# Tuning a nanobody against an XRE family regulator

The starting design is a nanobody that sits against helices and a connecting loop of an XRE family transcriptional regulator from Comamonadaceae.

Target sequence: MPRVVANKPQPRDSASGKELERLQQAFGEHLRALRHDRLITIEQLAELAGLHPNYVGSVERGERNLSLFNIWRLAGGLEVSVSQLVETLPARVVKRVRRAG

Starting nanobody: QVQLVESGGGLVQAGGSLRLSCAASGSIFSKYVTGWYRQAPGKQRELVAAINKSGRIKYADSVKGRFTLSRDNAKNTVYLQMNSLKPEDTAVYYCNVDGGRDYWGQGTQVTVSS

This is the structural model for those sequences.
């Protein structure tokens, strides 16, 4: 069964939505763990990162797909590198597809 | 859904002691930062003490040396031993779990008379 690469934008399907949810949850859990290790509140991290506390809370709950800029701000607020902040994210496995004739 | 039930509050004379307890409906205290906040009339809610999953504890400066936070993960319960109580400790004390979303108990009143 051949796989055809779409030639125009496609709406997000349920499989992509589940991948996004997994990614957001993994990031949020790691962010919370790093913040918890430092015993600072969401309000304190938000102040250090220059972000709103409601936004930081929603990130920790896995509800946000963050910009690179906001990842960088959060890493700075925690005094960790960006690589430390993203290190627990799951690898995405992309299957090679074969064209069937 | 997490339910937190505080107990142990009451009226006590200055210099006295109380022990607060907070029991949770799930195995959450080993995973999250848990602890106690308090709110006196006309003031903002403030941190009293918190413990993280590794067992590190942070106290407000105003209670250091007088209050001791402890956790029993097997009973899913946290305790706040409050010694050398002062009238300024009078407040509603709230159990809190910081799990990315705050969970709060109903609060227990502590009143310290002079």
């Amino acid at each position: 069964m051949p796989r055809v690469v779409a030639n125009k934008p496609q709406p997000r399907d349920s499989a992509s939505g589940k991948e996004l949810e997994r990614l957001q949850q993994a990031f949020g859990e790691h962010l919370r763990a790093l913040r918890h290790d430092r015993l600072i509140t969401i309000e304190q991290l938000a102040e250090l990162a220059g972000l709103h506390p409601n936004y930081v809370g929603s990130v920790e709950r896995g509800e946000r797909n963050l910009s690179l800029f906001n990842i960088w701000r959060l890493a700075g607020g925690l005094e960790v590198s960006v690589s430390q902040l993203v290190e627990t994210l799951p690898a995405r496995v992309v299957k090679r597809v074969r064209r069937a004739g | 859904q997490v339910q937190l039930v505080e107990s142990g509050g009451g009226l006590v004379q200055a210099g006295g002691s109380l022990r607060l307890s907070c029991a949770a409906s799930g195995s959450i205290f080993s995973k999250y930062v848990t602890g106690w906040y308090r709110q006196a009339p006309g003031k903002q809610r403030e941190l009293v003490a918190a413990i993280n999953k590794s067992g590190r504890i942070k106290y407000a400066d105003s209670v250091k040396g007088r209050f001791t936070l402890s956790r029993d993960n097997a009973k899913n319960t946290v305790y706040l031993q409050m010694n050398s109580l002062k009238p300024e400790d009078t407040a509603v004390y709230y159990c809190n779990v910081d799990g990315g979303r705050d969970y709060w108990g109903q609060g227990t009143q502590v009143t310290v008379s002079s």

Numbering runs sequentially along each chain and follows no antibody scheme. The nanobody's V33, in CDR1, and N52, R56 and K58, in CDR2, gather around target L39. In CDR3, D98 forms a salt bridge with target R35, while R101 and D102 lie near like charges, target R61 and E43 respectively.

All structures and binding outcomes here are predictions, untested by experiment. Each mutant is built on the running best, initially the starting design, and compared with it.

## CDR2 and the neighboring loops

The first mutant combines Y32N, N52L and I57K, and predicted affinity falls sharply. N52 normally hydrogen-bonds to the backbone of target H36, which a leucine side chain cannot do, whereas Y32 and I57 only graze the target. That bond is a plausible loss, but the mutant has no reliable placement to confirm it.

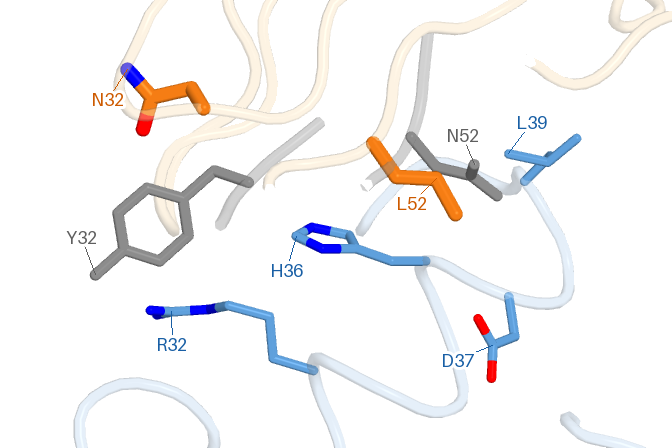
N52L and Y32N are shown with old side chains in gray, new ones in orange, and target R32, H36, D37 and L39 in blue. Throughout, dashed lines are the polar contacts of just the one model drawn; the text goes by what most predictions agree on, which may be fewer bonds.

Pairing N52L with R101L is computed to be strongly unfavorable. Leucine at 101 removes a positive charge beside target R61, but N52's hydrogen-bonding amide is again missing. No convincing complex emerges, and the two effects cannot be separated.

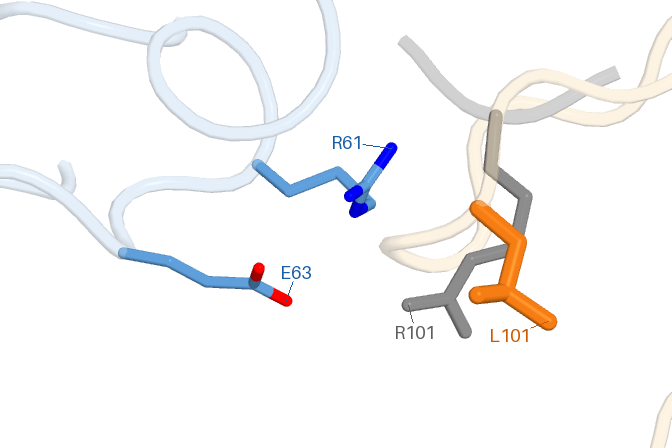
R101L is shown beside target R61 and E63.

Together, Y32F, N52L and G99P are predicted to destabilize the complex greatly, leaving its arrangement uncertain. The backbone of G99 normally hydrogen-bonds to target R32. Proline restricts backbone shape and lacks an amide hydrogen, so it may add to any cost of replacing N52.

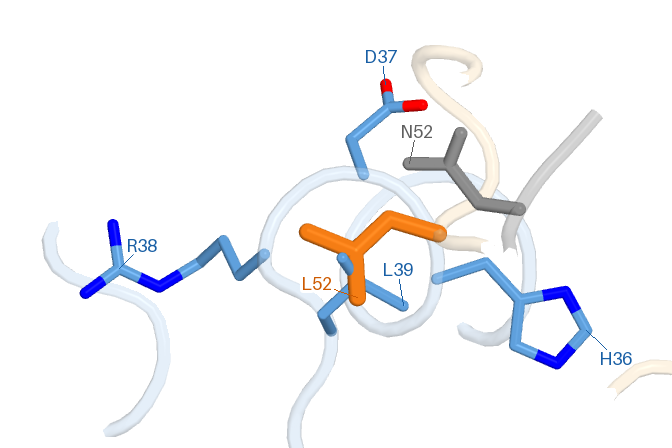
N52L, overlaid on the earlier pose, appears with target H36, D37, R38 and L39.

With G100F alone, predicted affinity drops steeply. The glycine lightly brushes several target residues, including R32, I42, E60 and R61. The mutant cannot be placed reliably, perhaps because a phenyl ring is too large for that space.

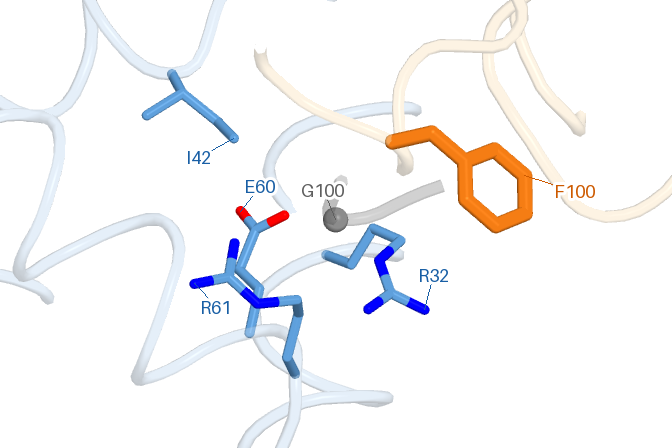
G100F is laid onto the earlier pose among target R32, I42, E60 and R61.

The combination of I51K, R56N and K58Y is computed to be highly unfavorable. R56 and K58 originally hydrogen-bond to the target backbone at D37 and L39, while I51 has little contact. The replacements may not reproduce those bonds, though no dependable binding geometry is available to check.

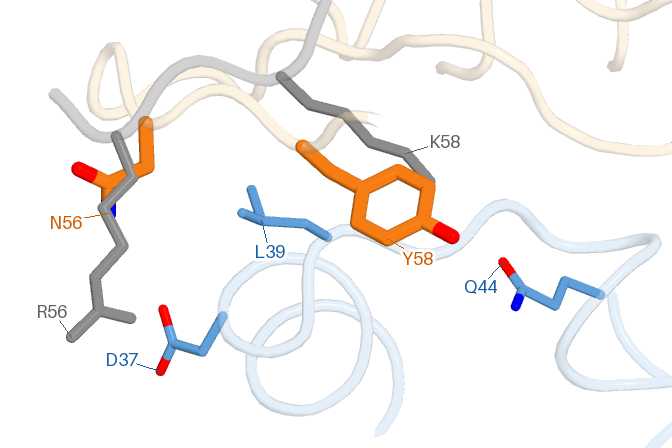
K58Y and R56N appear with target D37, L39 and Q44.

K58T by itself is predicted to destabilize the complex severely. Lysine both lies against target L39 and bonds to its backbone. Threonine is probably too short to do the same, and the nanobody's position becomes uncertain.

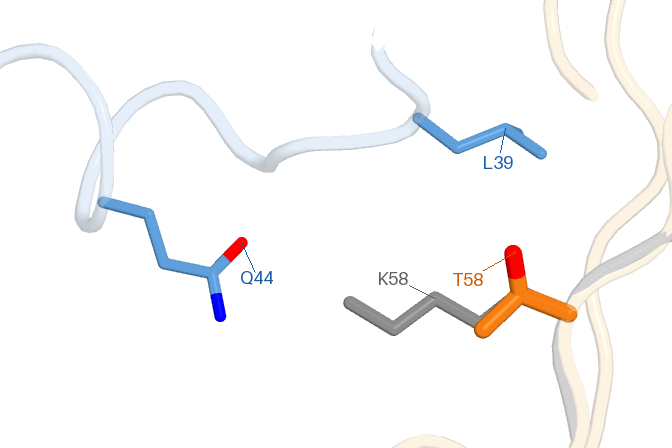
K58T is superimposed on the earlier pose near target L39 and Q44.

## CDR3 and the surface around target R35

G100P raises predicted affinity substantially and becomes the running best. Proline rests against target R32, where glycine made only glancing contact. Elsewhere, D98 loses a hydrogen bond to target H36, and D102 no longer sits close to the like charge of target E43. The compact ring may steady the loop and fill space too tight for phenylalanine.

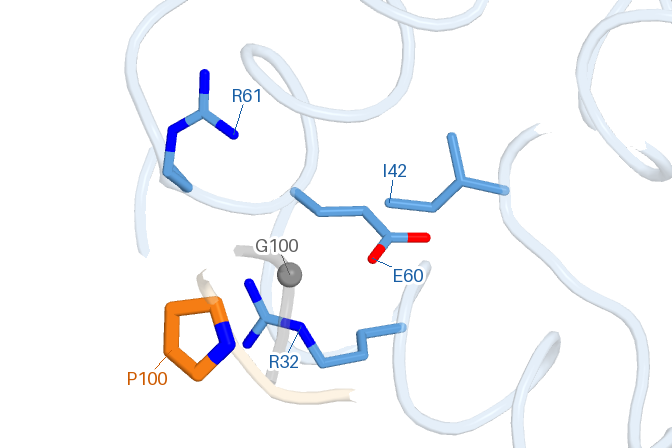
G100P is shown among target R32, I42, E60 and R61.

On this new background, D98W with R101A is computed to be very unfavorable. Tryptophan lies against target H36, L39, I40 and T41 but gives up the salt bridge to target R35. Alanine loses R101's packing against target R61 and the salt bridge it now has with target E63. P100 also leaves target R32, suggesting that the added packing does not repay the wider disruption.

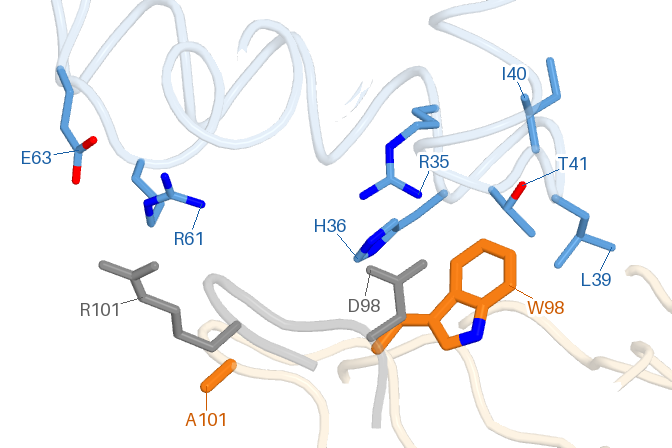
D98W and R101A appear with target residues including R35, H36, T41, R61 and E63.

Predicted affinity falls a long way with V33T, N52E and D98T. These mutations add polarity where V33 meets target H36 and L39, replace N52's hydrogen-bond donor, and remove the charge facing target R35. Any could contribute, and the new contacts are unresolved.

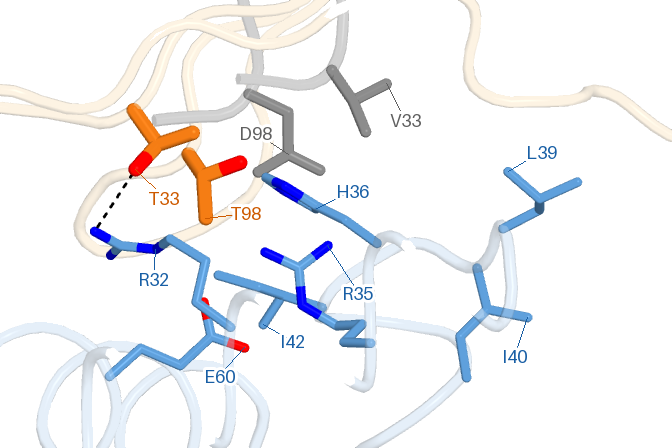
D98T and V33T are drawn with target residues including R35, H36, L39 and I42.

A mutant carrying I57T, D98I and P100G is predicted to destabilize the complex markedly, and it finds no clear placement. Returning to glycine removes the ring that lay against target R32, while isoleucine offers target R35 no polar partner. Both probably matter more than the peripheral position 57.

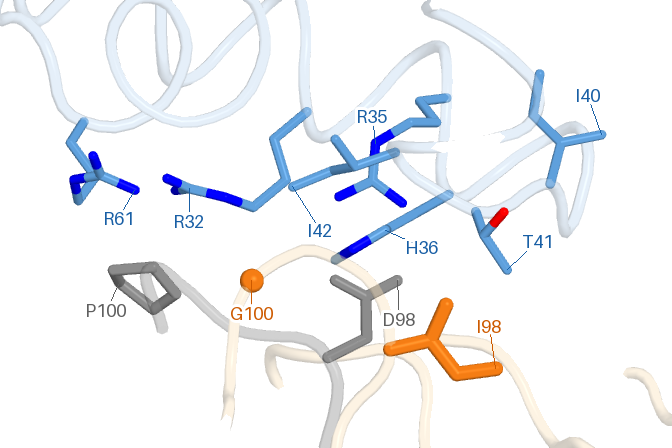
D98I and P100G are overlaid on the earlier pose near target R32, R35, H36 and R61.

N52H plus R101E is computed to be much less favorable than the running best. Glutamate could complement target R61, but it would repel target E63, and histidine may not reproduce N52's bond to the backbone of target H36. Without a trustworthy structure, both explanations remain tentative.

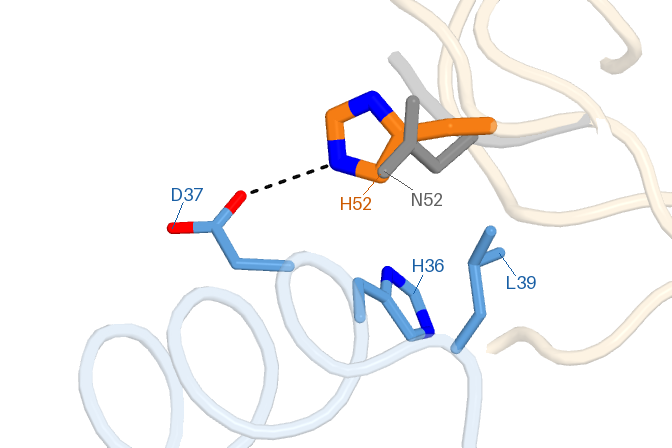
N52H is shown near target H36, D37 and L39.

The single mutation D98N sends predicted affinity sharply down. Asparagine keeps roughly the shape of aspartate but lacks the charge that pairs with target R35. The pose becomes uncertain, suggesting that nothing compensates for the salt bridge in this mutant.

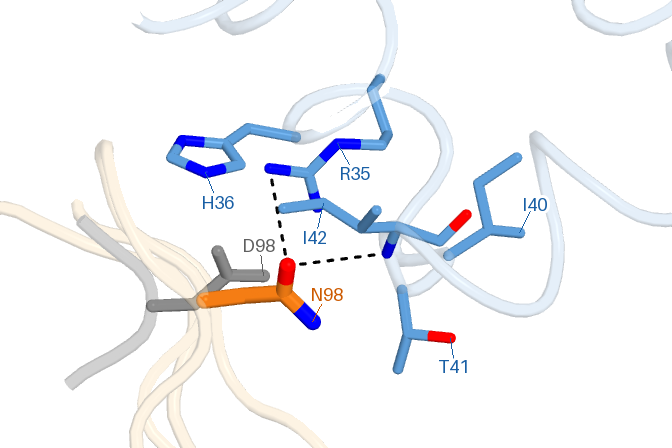
D98N appears with target R35, H36, I40, T41 and I42.

D98S with R101Y is predicted to stabilize the complex, and both join G100P in the running best. Serine trades the salt bridge for a hydrogen bond to target R35 and keeps the backbone bond to target H36. It also nestles against target T41 and bonds to the backbone of target I42, so a small polar residue can apparently stand in for the charge.

Tyrosine gives up the salt bridge to target E63 but stays against target R61, replacing like-charge proximity with a hydrogen bond. Elsewhere, new contacts include a hydrogen bond from framework Y37 to target Q44. Neither mutation is tested alone, so the credit belongs to the pair.

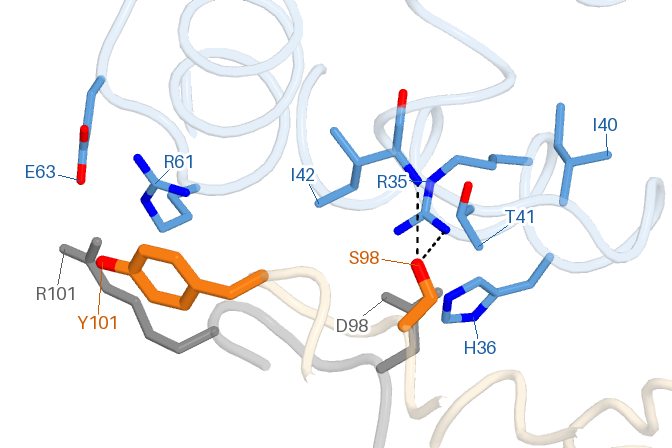
D98S and R101Y are shown with target residues including R35, T41, I42, R61 and E63.

## CDR2 beside target D37

Combining Y32N, I51K and R56K is computed to be favorable, and all three carry forward. K56 keeps arginine's bond to the backbone of target D37, adds a salt bridge to that residue and leans on target L39. N32 has less contact with target H36 than tyrosine did, and position 51 stays marginal. Framework R45 gains a salt bridge to target E43, although A50 and K58 lose their packing against target L39. The new charge pairs may explain the gain, but no single mutation is isolated.

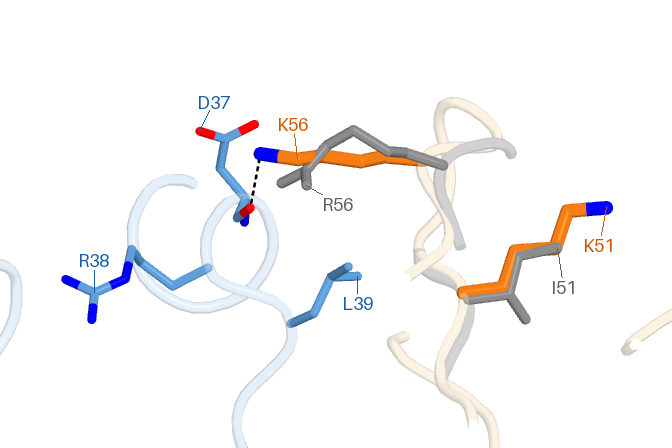
R56K and I51K appear beside target D37, R38 and L39.

## Backbone contacts of CDR3 and CDR2

G99A lowers predicted affinity greatly. The backbone at 99, which now hydrogen-bonds to target R35, keeps that bond with alanine, while framework R45 loses its salt bridge to target E43. The local contacts do not explain so large a fall.

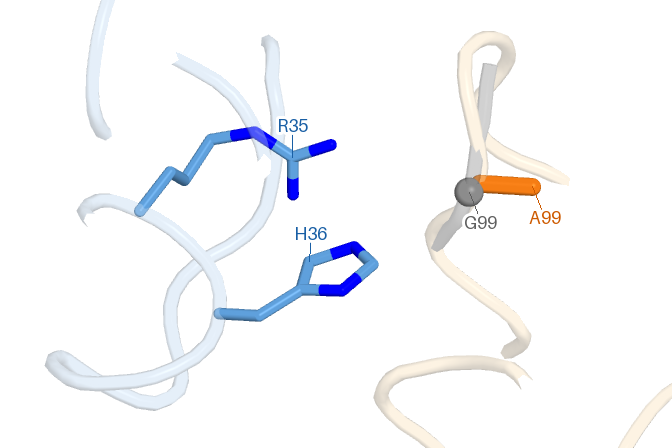
G99A is shown next to target R35 and H36.

Introducing I57S, G99R and Y101K is predicted to destabilize the complex strongly, with no well-defined pose. Arginine puts bulk and positive charge near target R35, and lysine replaces the tyrosine against target R61 with another positive charge. Repulsion or crowding is plausible, whereas I57 had little contact to lose.

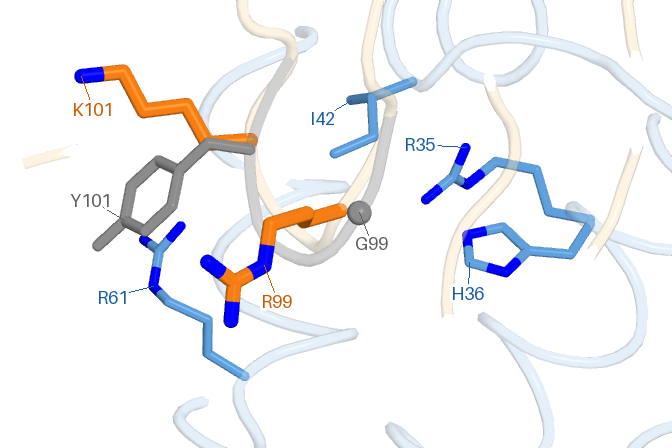
G99R and Y101K appear with target R35, H36, I42 and R61.

D102N is computed to be heavily unfavorable. In the running best, aspartate lies against target T41 and I42 and bonds to the target backbone at I42 and E43, despite E43's like charge. Backbone NH groups need acceptors, and asparagine swaps an accepting oxygen for a donor. This may outweigh any relief from repulsion, though the mutant's contacts are uncertain.

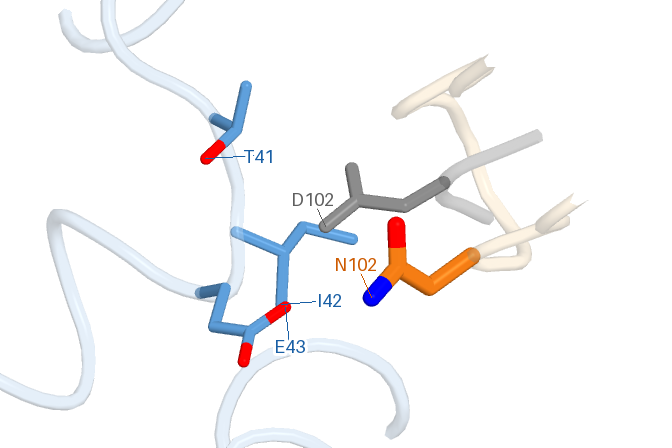
D102N is drawn beside target T41, I42 and E43.

With N52T, predicted affinity falls far below that of the running best. Threonine still touches target L39 but loses the bond to the backbone of target H36. K58 regains packing against target L39, while K56 loses both its packing there and its salt bridge to target D37. Asparagine therefore seems to help position CDR2, consistent with the other mutants at 52.

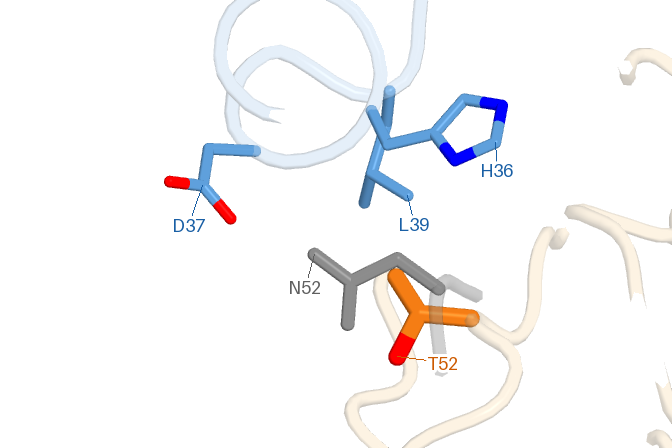
N52T is shown with target H36, D37 and L39.

## The interface as a whole

The best design overall carries Y32N, I51K, R56K, D98S, G100P and R101Y. Its predicted affinity is far above that of the starting design, and its interface is modelled with confidence.

Final nanobody: QVQLVESGGGLVQAGGSLRLSCAASGSIFSKNVTGWYRQAPGKQRELVAAKNKSGKIKYADSVKGRFTLSRDNAKNTVYLQMNSLKPEDTAVYYCNVSGPYDYWGQGTQVTVSS

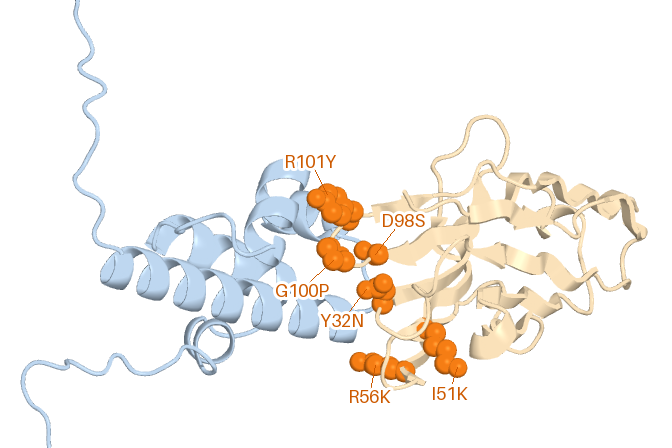
The whole final complex shows the target in pale blue and the nanobody in pale orange, with side chains that differ from the start as orange spheres.

Around target H36, D37 and L39, the predictions favor a binder with nonpolar packing from V33, asparagine at 52 to bond with the backbone, and a long positive side chain at 56. Framework Y37 and R45 extend the interface to target Q44 and E43.

In CDR3, they favor glycine at 99, proline at 100 against target R32 and R61, and aspartate at 102 facing the target backbone. Small, polar S98 and aromatic Y101 are favored as a pair, offering hydrogen bonds to target R35 and R61.

The predictions argue against replacing N52 or enlarging G99, against phenylalanine at 100 and, at least in the starting design, against shortening K58. They also disfavor simply converting the aspartate at 98 or 102 to an amide: even beside a like charge, an acidic side chain may be supplying bonds that the interface needs.